Biochemist: The target is a PadR family transcriptional regulator from Bacilli, possibly just one domain: MNSLGYTLLSMLVRKPCSGYELKGYLELFWQAHHSQIYPLLNKLEKLGYVVYISENDPIHKKIYSITDEGKEFLQEWIQGKTAKPITRDEFLGKLYAISIIDPKRVEELFQERQAYFQKLATIHKKTLDEIDEQFGADLTGEGWESSFGRYLICKRRYDMDLAELEWCQWANDQYRQKFNNKNFSN

The starting design is a 69-residue minibinder: VTKEELKNMTRAERYALALKQAREAIARWRARSGDGPSSPDGRFVRAYHALNGDDSESEDAEEERRFRQ

The predicted pose of the binder on its target:
């Protein structure tokens, strides 16, 4: 079982989910294609770590749920050393060569990144507000506890979105100042 | 159910228990949060799939069936 398989198990601790839902939830911290997700769910089911309920709504779908054996399997993985994160950011790759980029294209690069992170910030803020509402007077038993990991990750992601927007504004202003001032002797 | 109770169950009995618990968990979440695209979780999931330009839920369910066939 690879780290993505264990991660799918961890997300099923919160609630039963379809594969479609799991792919959406992963976007907070993990990019995965559905071609990776469904084979892993099938393997987890064959091993007895998840079960599924088939539903007869207009869309035929399976709703996966973690088993007690799946929770034990997950806890064993949690005891192991956590691998270092892997990050790749094409925007930063392009930005590294900023001195050879046409100034108009530099503007576009920053605008594209700001627009993307603004969309993310909007999604994550709404999610945080909805999680806060869910912790109202009916928070008894295990419902909120199993959602706490998602809350922490979403809060982290939202703070990163805001930090990215702030950094983009600062970096773009630095670029304008350095390159425009250099040429303004005219 | 306790670890001792699980230890004393057959594989078929554990599977049946897991299905019962799954149905109960689904019912609890729907009672608390609702179900479908207008629920908080549904809105989050739809927003991300739209941002990424992903297949529709019905297209995704069809692909899932292919992986299990």
């Amino acid at each position: 079982m690879n780290s993505l398989g264990y991660t799918l198990l961890s997300m099923l601790v919160r609630k039963p989910c379809s594969g479609y839902e799991l792919k959406g939830y992963l976007e907070l911290f993990w990019q995965a294609h559905h071609s990776q997700i469904y084979p892993l769910l099938n393997k987890l089911e064959k091993l007895g770590y998840v079960v599924y309920i088939s539903e007869n709504d207009p869309i035929h779908k399976k709703i996966y749920s973690i088993t007690d054996e799946g929770k034990e399997f997950l806890q064993e993985w949690i005891q192991g050393k956590t691998a270092k994160p892997i990050t790749r950011d094409e925007f930063l790759g392009k930005l590294y060569a900023i001195s050879i980029i046409d100034p108009k294209r530099v503007e576009e690069l920053f605008q594209e990144r700001q627009a993307y992170f603004q969309k993310l910030a909007t999604i994550h803020k709404k999610t945080l507000d909805e999680i806060d509402e869910q912790f109202g007077a009916d928070l008894t038993g295990e419902g909120w506890e199993s959602s706490f990991g998602r809350y922490l990750i979403c809060k982290r992601r939202y703070d990163m979105d805001l930090a990215e927007l702030e950094w983009c504004q600062w970096a773009n202003d630095q670029y304008r100042q350095k390159f425009n001032n250099k040429n303004f002797s005219n | 159910v306790t670890k001792e109770e699980l230890k004393n169950m057959t594989r078929a009995e554990r599977y049946a228990l897991a299905l019962k618990q799954a149905r109960e968990a689904i019912a609890r979440w729907r009672a608390r949060s609702g179900d479908g695209p207008s629920s908080p979780d549904g809105r989050f999931v739809r927003a991300y799939h739209a941002l990424n330009g992903d297949d529709s839920e019905s297209e995704d369910a069809e692909e899932e069936r292919r992986f299990r066939q």

Where does it sit?

Structural biologist: Binder helix 2 lies across the target's Pro16, Val51 and Ile53. Helix 3 runs between target Tyr20 to Leu28 and the helix bearing Ile123, while helix 4 reaches target Tyr38 and Lys61. All structures and outcomes here are computed predictions, with nothing measured in a lab.

Biochemist: Take F44I with N52W. Binder Phe44 packs against target Tyr25, Leu28, Ile123 and Thr127, and Asn52 hydrogen-bonds to target Glu27.

Structural biologist: The pair is predicted to be neutral. Ile44 touches only target Thr127 and Glu130, while Trp52 keeps the hydrogen bond and reaches target Tyr116. Loss and gain may cancel.

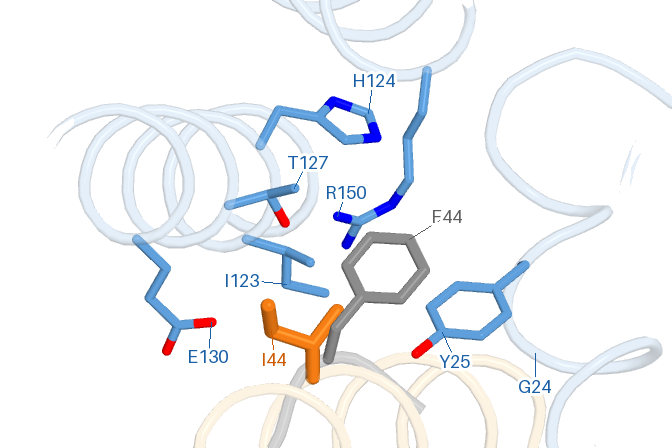
F44I near target Tyr25, Ile123 and Thr127, with the old side chain gray, the new one orange and target residues blue. Here and below, any dashes link polar atoms that lie close in one sampled model; the text counts only contacts that most of the models share.

Biochemist: What about F44Y at that site, plus D55L? Binder Asp55 only grazes target Tyr20.

Structural biologist: Neutral again in the prediction. Tyr44 keeps the ring's packing and hydrogen-bonds to the backbone of target Gly24, without evident benefit. Leu55 stays peripheral.

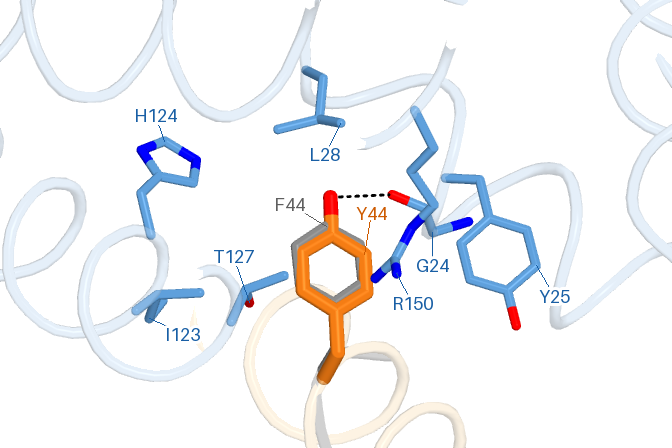
F44Y with target Gly24, Tyr25, Leu28 and Ile123.

Biochemist: And A25E with E57D? Binder Ala25 touches target Pro16; Glu57 packs against target Tyr20 and Ile59 and forms a salt bridge with Lys61.

Structural biologist: These are expected to hurt. The shorter Asp57 keeps the bridge but loses Ile59, and Glu25 sets a charge against Pro16's nonpolar ring. Either could be responsible.

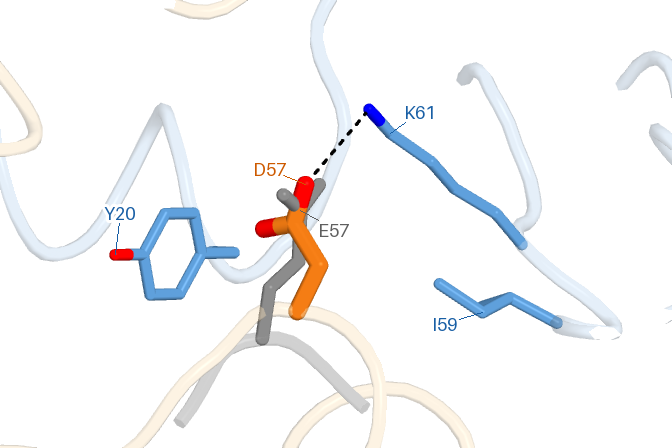
E57D with target Tyr20, Ile59 and Lys61.

Biochemist: Consider R28Y, V45A and D55P. Binder Arg28 has no lasting contact, Val45 rests on target Tyr20, Glu21 and Tyr25, and Asp55 brushes Tyr20.

Structural biologist: This candidate comes out far behind in the prediction, with no reliable placement on the target. Alanine might leave a gap, but the cause cannot be isolated.

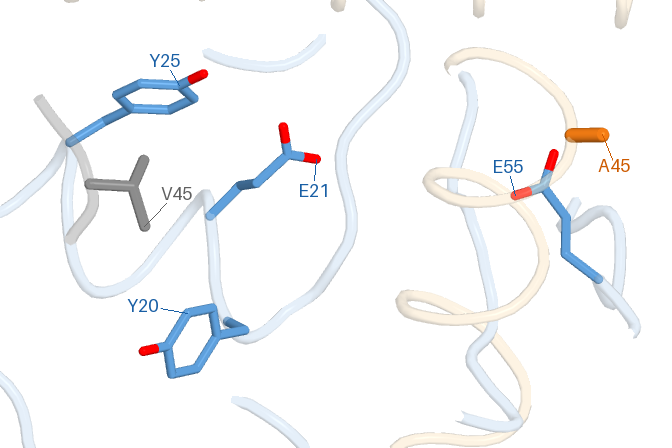
V45A overlaid on the earlier design's pose, with target Tyr20, Glu21 and Tyr25.

Biochemist: How about L19Y, R32P and E57A? Binder Leu19 touches target Val51, Arg32 skims target Gly143, and Glu57 pairs with target Lys61.

Structural biologist: Expect a much weaker binder. Tyr19 adds target Ile53, but Ala57 loses the salt bridge and most of its packing. Proline, lacking a backbone NH, may also disrupt helix 2.

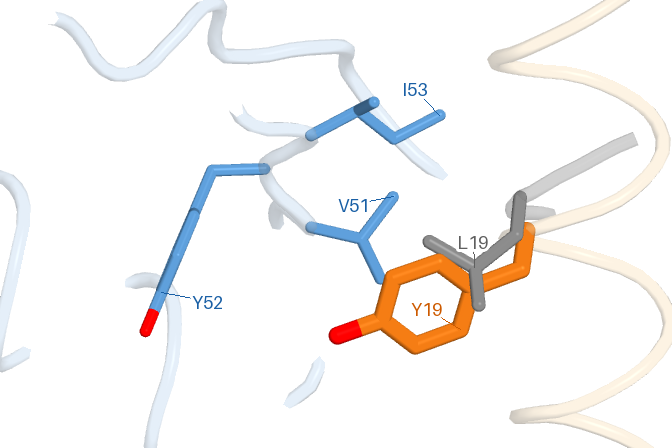
L19Y with target Val51, Tyr52 and Ile53.

Biochemist: Then R30W, N52Y and A61L? Binder Arg30 forms a salt bridge with target Glu55, Asn52 bonds to target Glu27, and Ala61 lightly touches target Ile59 and His60.

Structural biologist: The set is predicted to be strongly deleterious, and its docking is uncertain. Tryptophan cannot replace Arg30's charge, which may matter. Bulk at 52 is a less convincing explanation, since Trp52 is tolerated.

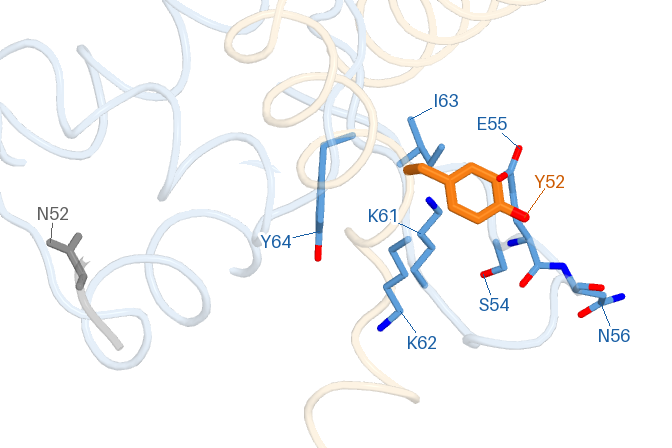
N52Y overlaid on the earlier design's pose, with target Glu55, Lys61 and Ile63.

Biochemist: What of A25S, D60S and R68L? Binder Ala25 meets target Pro16, and Asp60 packs on target Tyr20 and hydrogen-bonds to Tyr38. Arg68 bonds to target Asn42 and Glu45, close to the like-charged Lys62.

Structural biologist: The prediction is neutral. Ser25 retains Pro16, and Ser60 still bonds to Tyr38. Leu68 merely packs against Asn42, so relief from repulsion may offset the lost polar bonds.

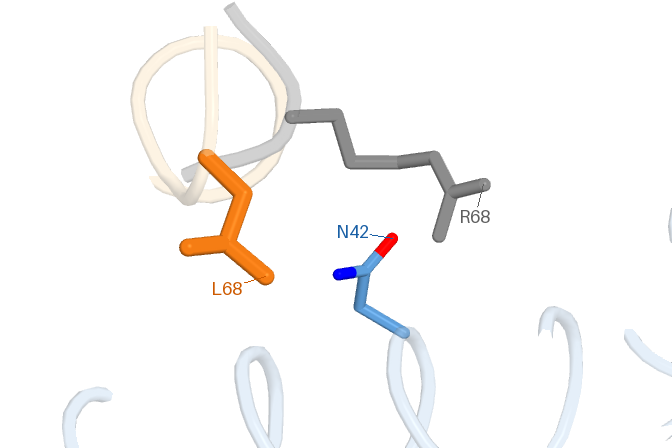
R68L beside target Asn42, with the old binder overlaid on the new pose.

Biochemist: And Q21I with R23L? Binder Gln21 grazes target Asp68, and Arg23 lies against target Ile53.

Structural biologist: They are expected to hurt badly, and no dependable binding mode emerges. Those modest original contacts don't explain so large a drop.

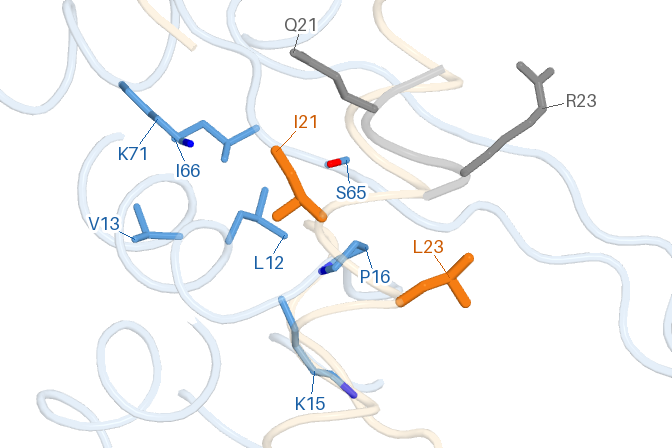
R23L and Q21I overlaid on the earlier design's pose, with target Lys15, Pro16 and Ser65.

Biochemist: Take R30E and P40A. Binder Arg30 pairs with target Glu55, and Pro40 touches target Glu130.

Structural biologist: The candidate is expected to be a weaker binder. Ala40 keeps its contact, whereas Glu30 has no stable partner. Swapping attraction to Glu55 for a like charge is the likelier cause.

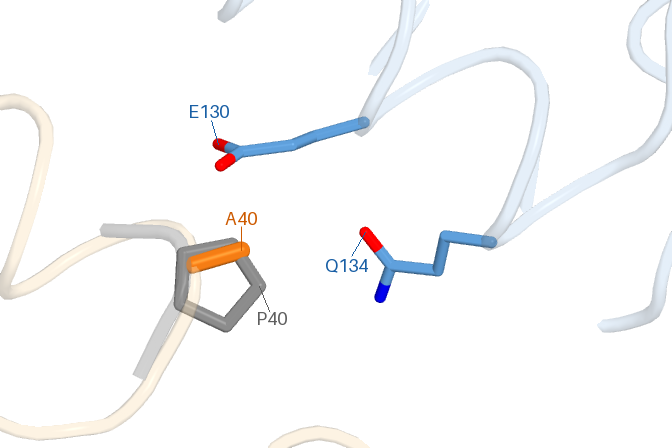
P40A with target Glu130 and Gln134.

Biochemist: What about R30L at that salt bridge, with E63G? Binder Glu63 hydrogen-bonds to target His34.

Structural biologist: It comes out far behind, with no trustworthy predicted complex. Glycine may loosen helix 4. Still, every Arg30 replacement so far accompanies a decline, suggesting the bridge matters.

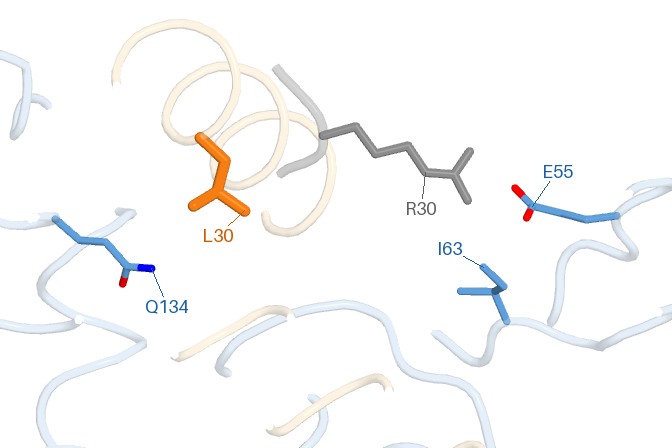
R30L overlaid on the earlier design's pose, with target Glu55 and Ile63.

Biochemist: And F44W with D54N? Binder Phe44 sits between target Tyr25 and Ile123, and Asp54 pairs with target Lys23.

Structural biologist: Together they are predicted to be neutral. Trp44 shifts toward target Ile131 and Arg150 and hydrogen-bonds to Glu130. Asn54 loses its salt bridge, and binder Asp41 loses those to target Lys15 and Arg150. It looks like an even trade.

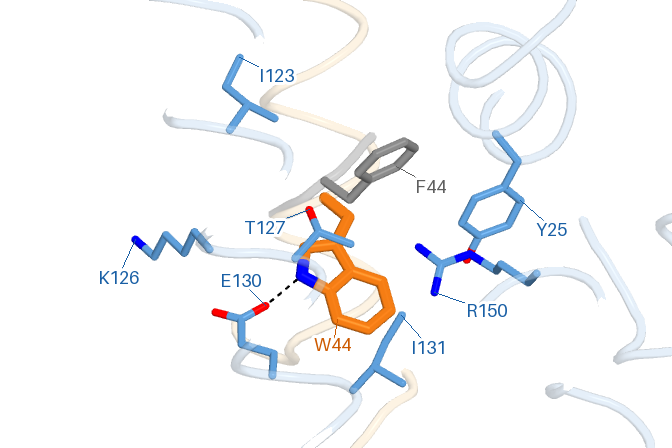
F44W with target Thr127, Glu130, Ile131 and Arg150.

Biochemist: Consider R14M and L19E. Binder Arg14 forms a salt bridge with target Glu69, and Leu19 packs against target Val51.

Structural biologist: This pair is predicted to be deleterious. Both new residues barely reach the target. Methionine cannot form the bridge, and glutamate probably suits the hydrophobic strand poorly.

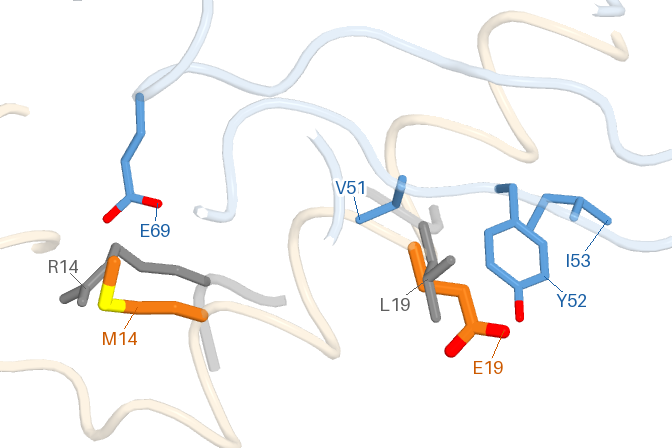
L19E and R14M with target Val51, Ile53 and Glu69.

Biochemist: How about K3M, A22M and L51H? Binder Lys3 brushes target Glu72, Ala22 touches target Ile53, and Leu51 packs against target Tyr116, Lys119 and Leu120.

Structural biologist: They come out behind in the prediction. Met3 packs on Glu72, His51 adds target Ile123, and Met22 spreads across the target's strands, but binder Arg23 and Ile26 lose Ile53. Methionine may wedge the surfaces apart, or histidine may be too polar for its patch.

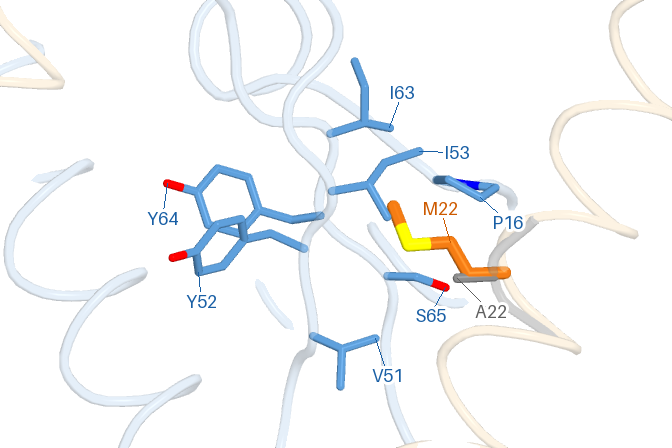
A22M with target Pro16, Val51, Ile53 and Ile63.

Biochemist: What of R32L and Y48M? Binder Arg32 skims target Gly143. Tyr48 packs against target Glu27, Leu120, Ile123 and His124, hydrogen-bonding to the histidine.

Structural biologist: The pair is predicted to be beneficial and becomes the best design so far. Met48 gives up Leu120 and His124 but settles against target Gly24, Glu27 and Ile123. Its flexible chain may fit better than a ring, though Leu32, still barely in contact, could contribute.

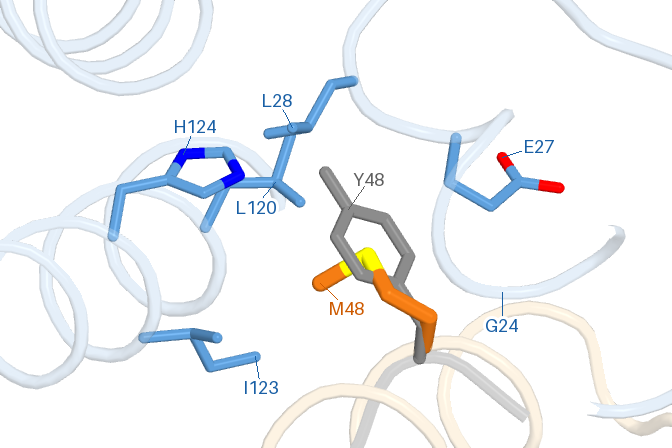
Y48M with target Gly24, Glu27, Ile123 and His124.

Biochemist: On that background, what about A25S, D55P and A61V? Binder Ala25 touches target Pro16, Asp55 grazes target Tyr20, and Ala61 just reaches target Ile59 and His60.

Structural biologist: This is expected to be a stronger binder, and all three carry forward. Val61 packs against target Pro58, His60 and Lys61, plausibly filling spare room. Ser25 and Pro55 keep the old contacts, although proline might stiffen the binder's loop.

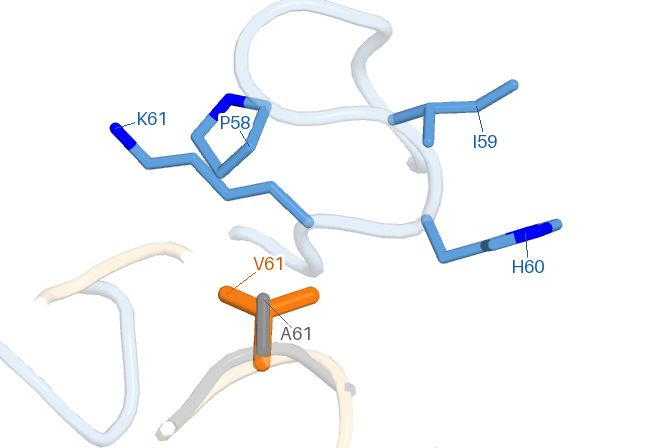
A61V with target Pro58, Ile59, His60 and Lys61.

Biochemist: And Y15H, V45A and N52H? Binder Tyr15 packs against target Val51, Val45 against target Tyr20, Glu21 and Tyr25, and Asn52 bonds to target Glu27.

Structural biologist: Relative to the best design so far, they are expected to hurt. His52 moves its hydrogen bond to target Tyr116, while His15 and Ala45 barely touch their old partners. Lost hydrophobic packing is a plausible cause, consistent with the other Ala45 candidate.

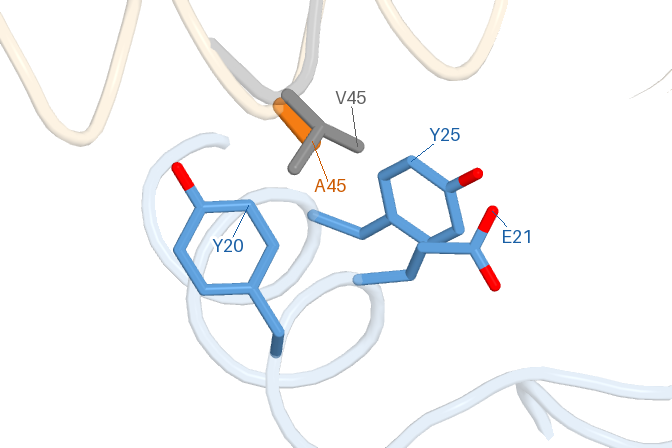
V45A with target Tyr20, Glu21 and Tyr25.

Biochemist: Which design is best overall?

Structural biologist: The one with A25S, R32L, Y48M, D55P and A61V, which comes out ahead of the start with a confidently predicted interface: VTKEELKNMTRAERYALALKQARESIARWRALSGDGPSSPDGRFVRAMHALNGDPSESEDVEEERRFRQ

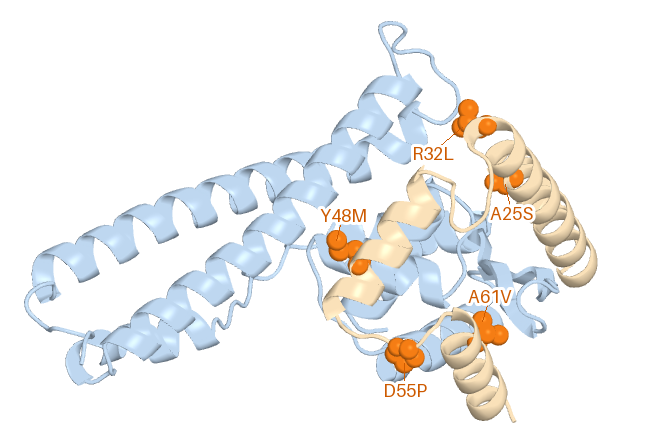
The final complex, with the target pale blue, the binder pale orange and side chains that differ from the start as orange spheres.

Biochemist: So what does this target want?

Structural biologist: Mutations come in groups, so individual preferences are inferences. On binder helix 2, the predictions favor nonpolar packing from Tyr15, Leu19 and Ile26 against the target's strands, small residues at 22 and 25, and arginines at 14 and 30 facing target Glu69 and Glu55.

On helix 3 they favor valine at 45 against target Tyr20 and Tyr25, methionine at 48 and leucine at 51. Binder Asp41 pairs with target Arg14, Lys15 and Arg150, though no candidate mutates it. Position 44 tolerates varied large side chains. On helix 4, they favor glutamate at 57 and valine at 61, both beside target Lys61.

They disfavor removing Arg30, shrinking Val45 or Glu57, placing acids against nonpolar patches, and putting proline or glycine within helices. Extra contacts alone do not ensure better predicted binding, particularly when a bulky residue costs its neighbors their packing.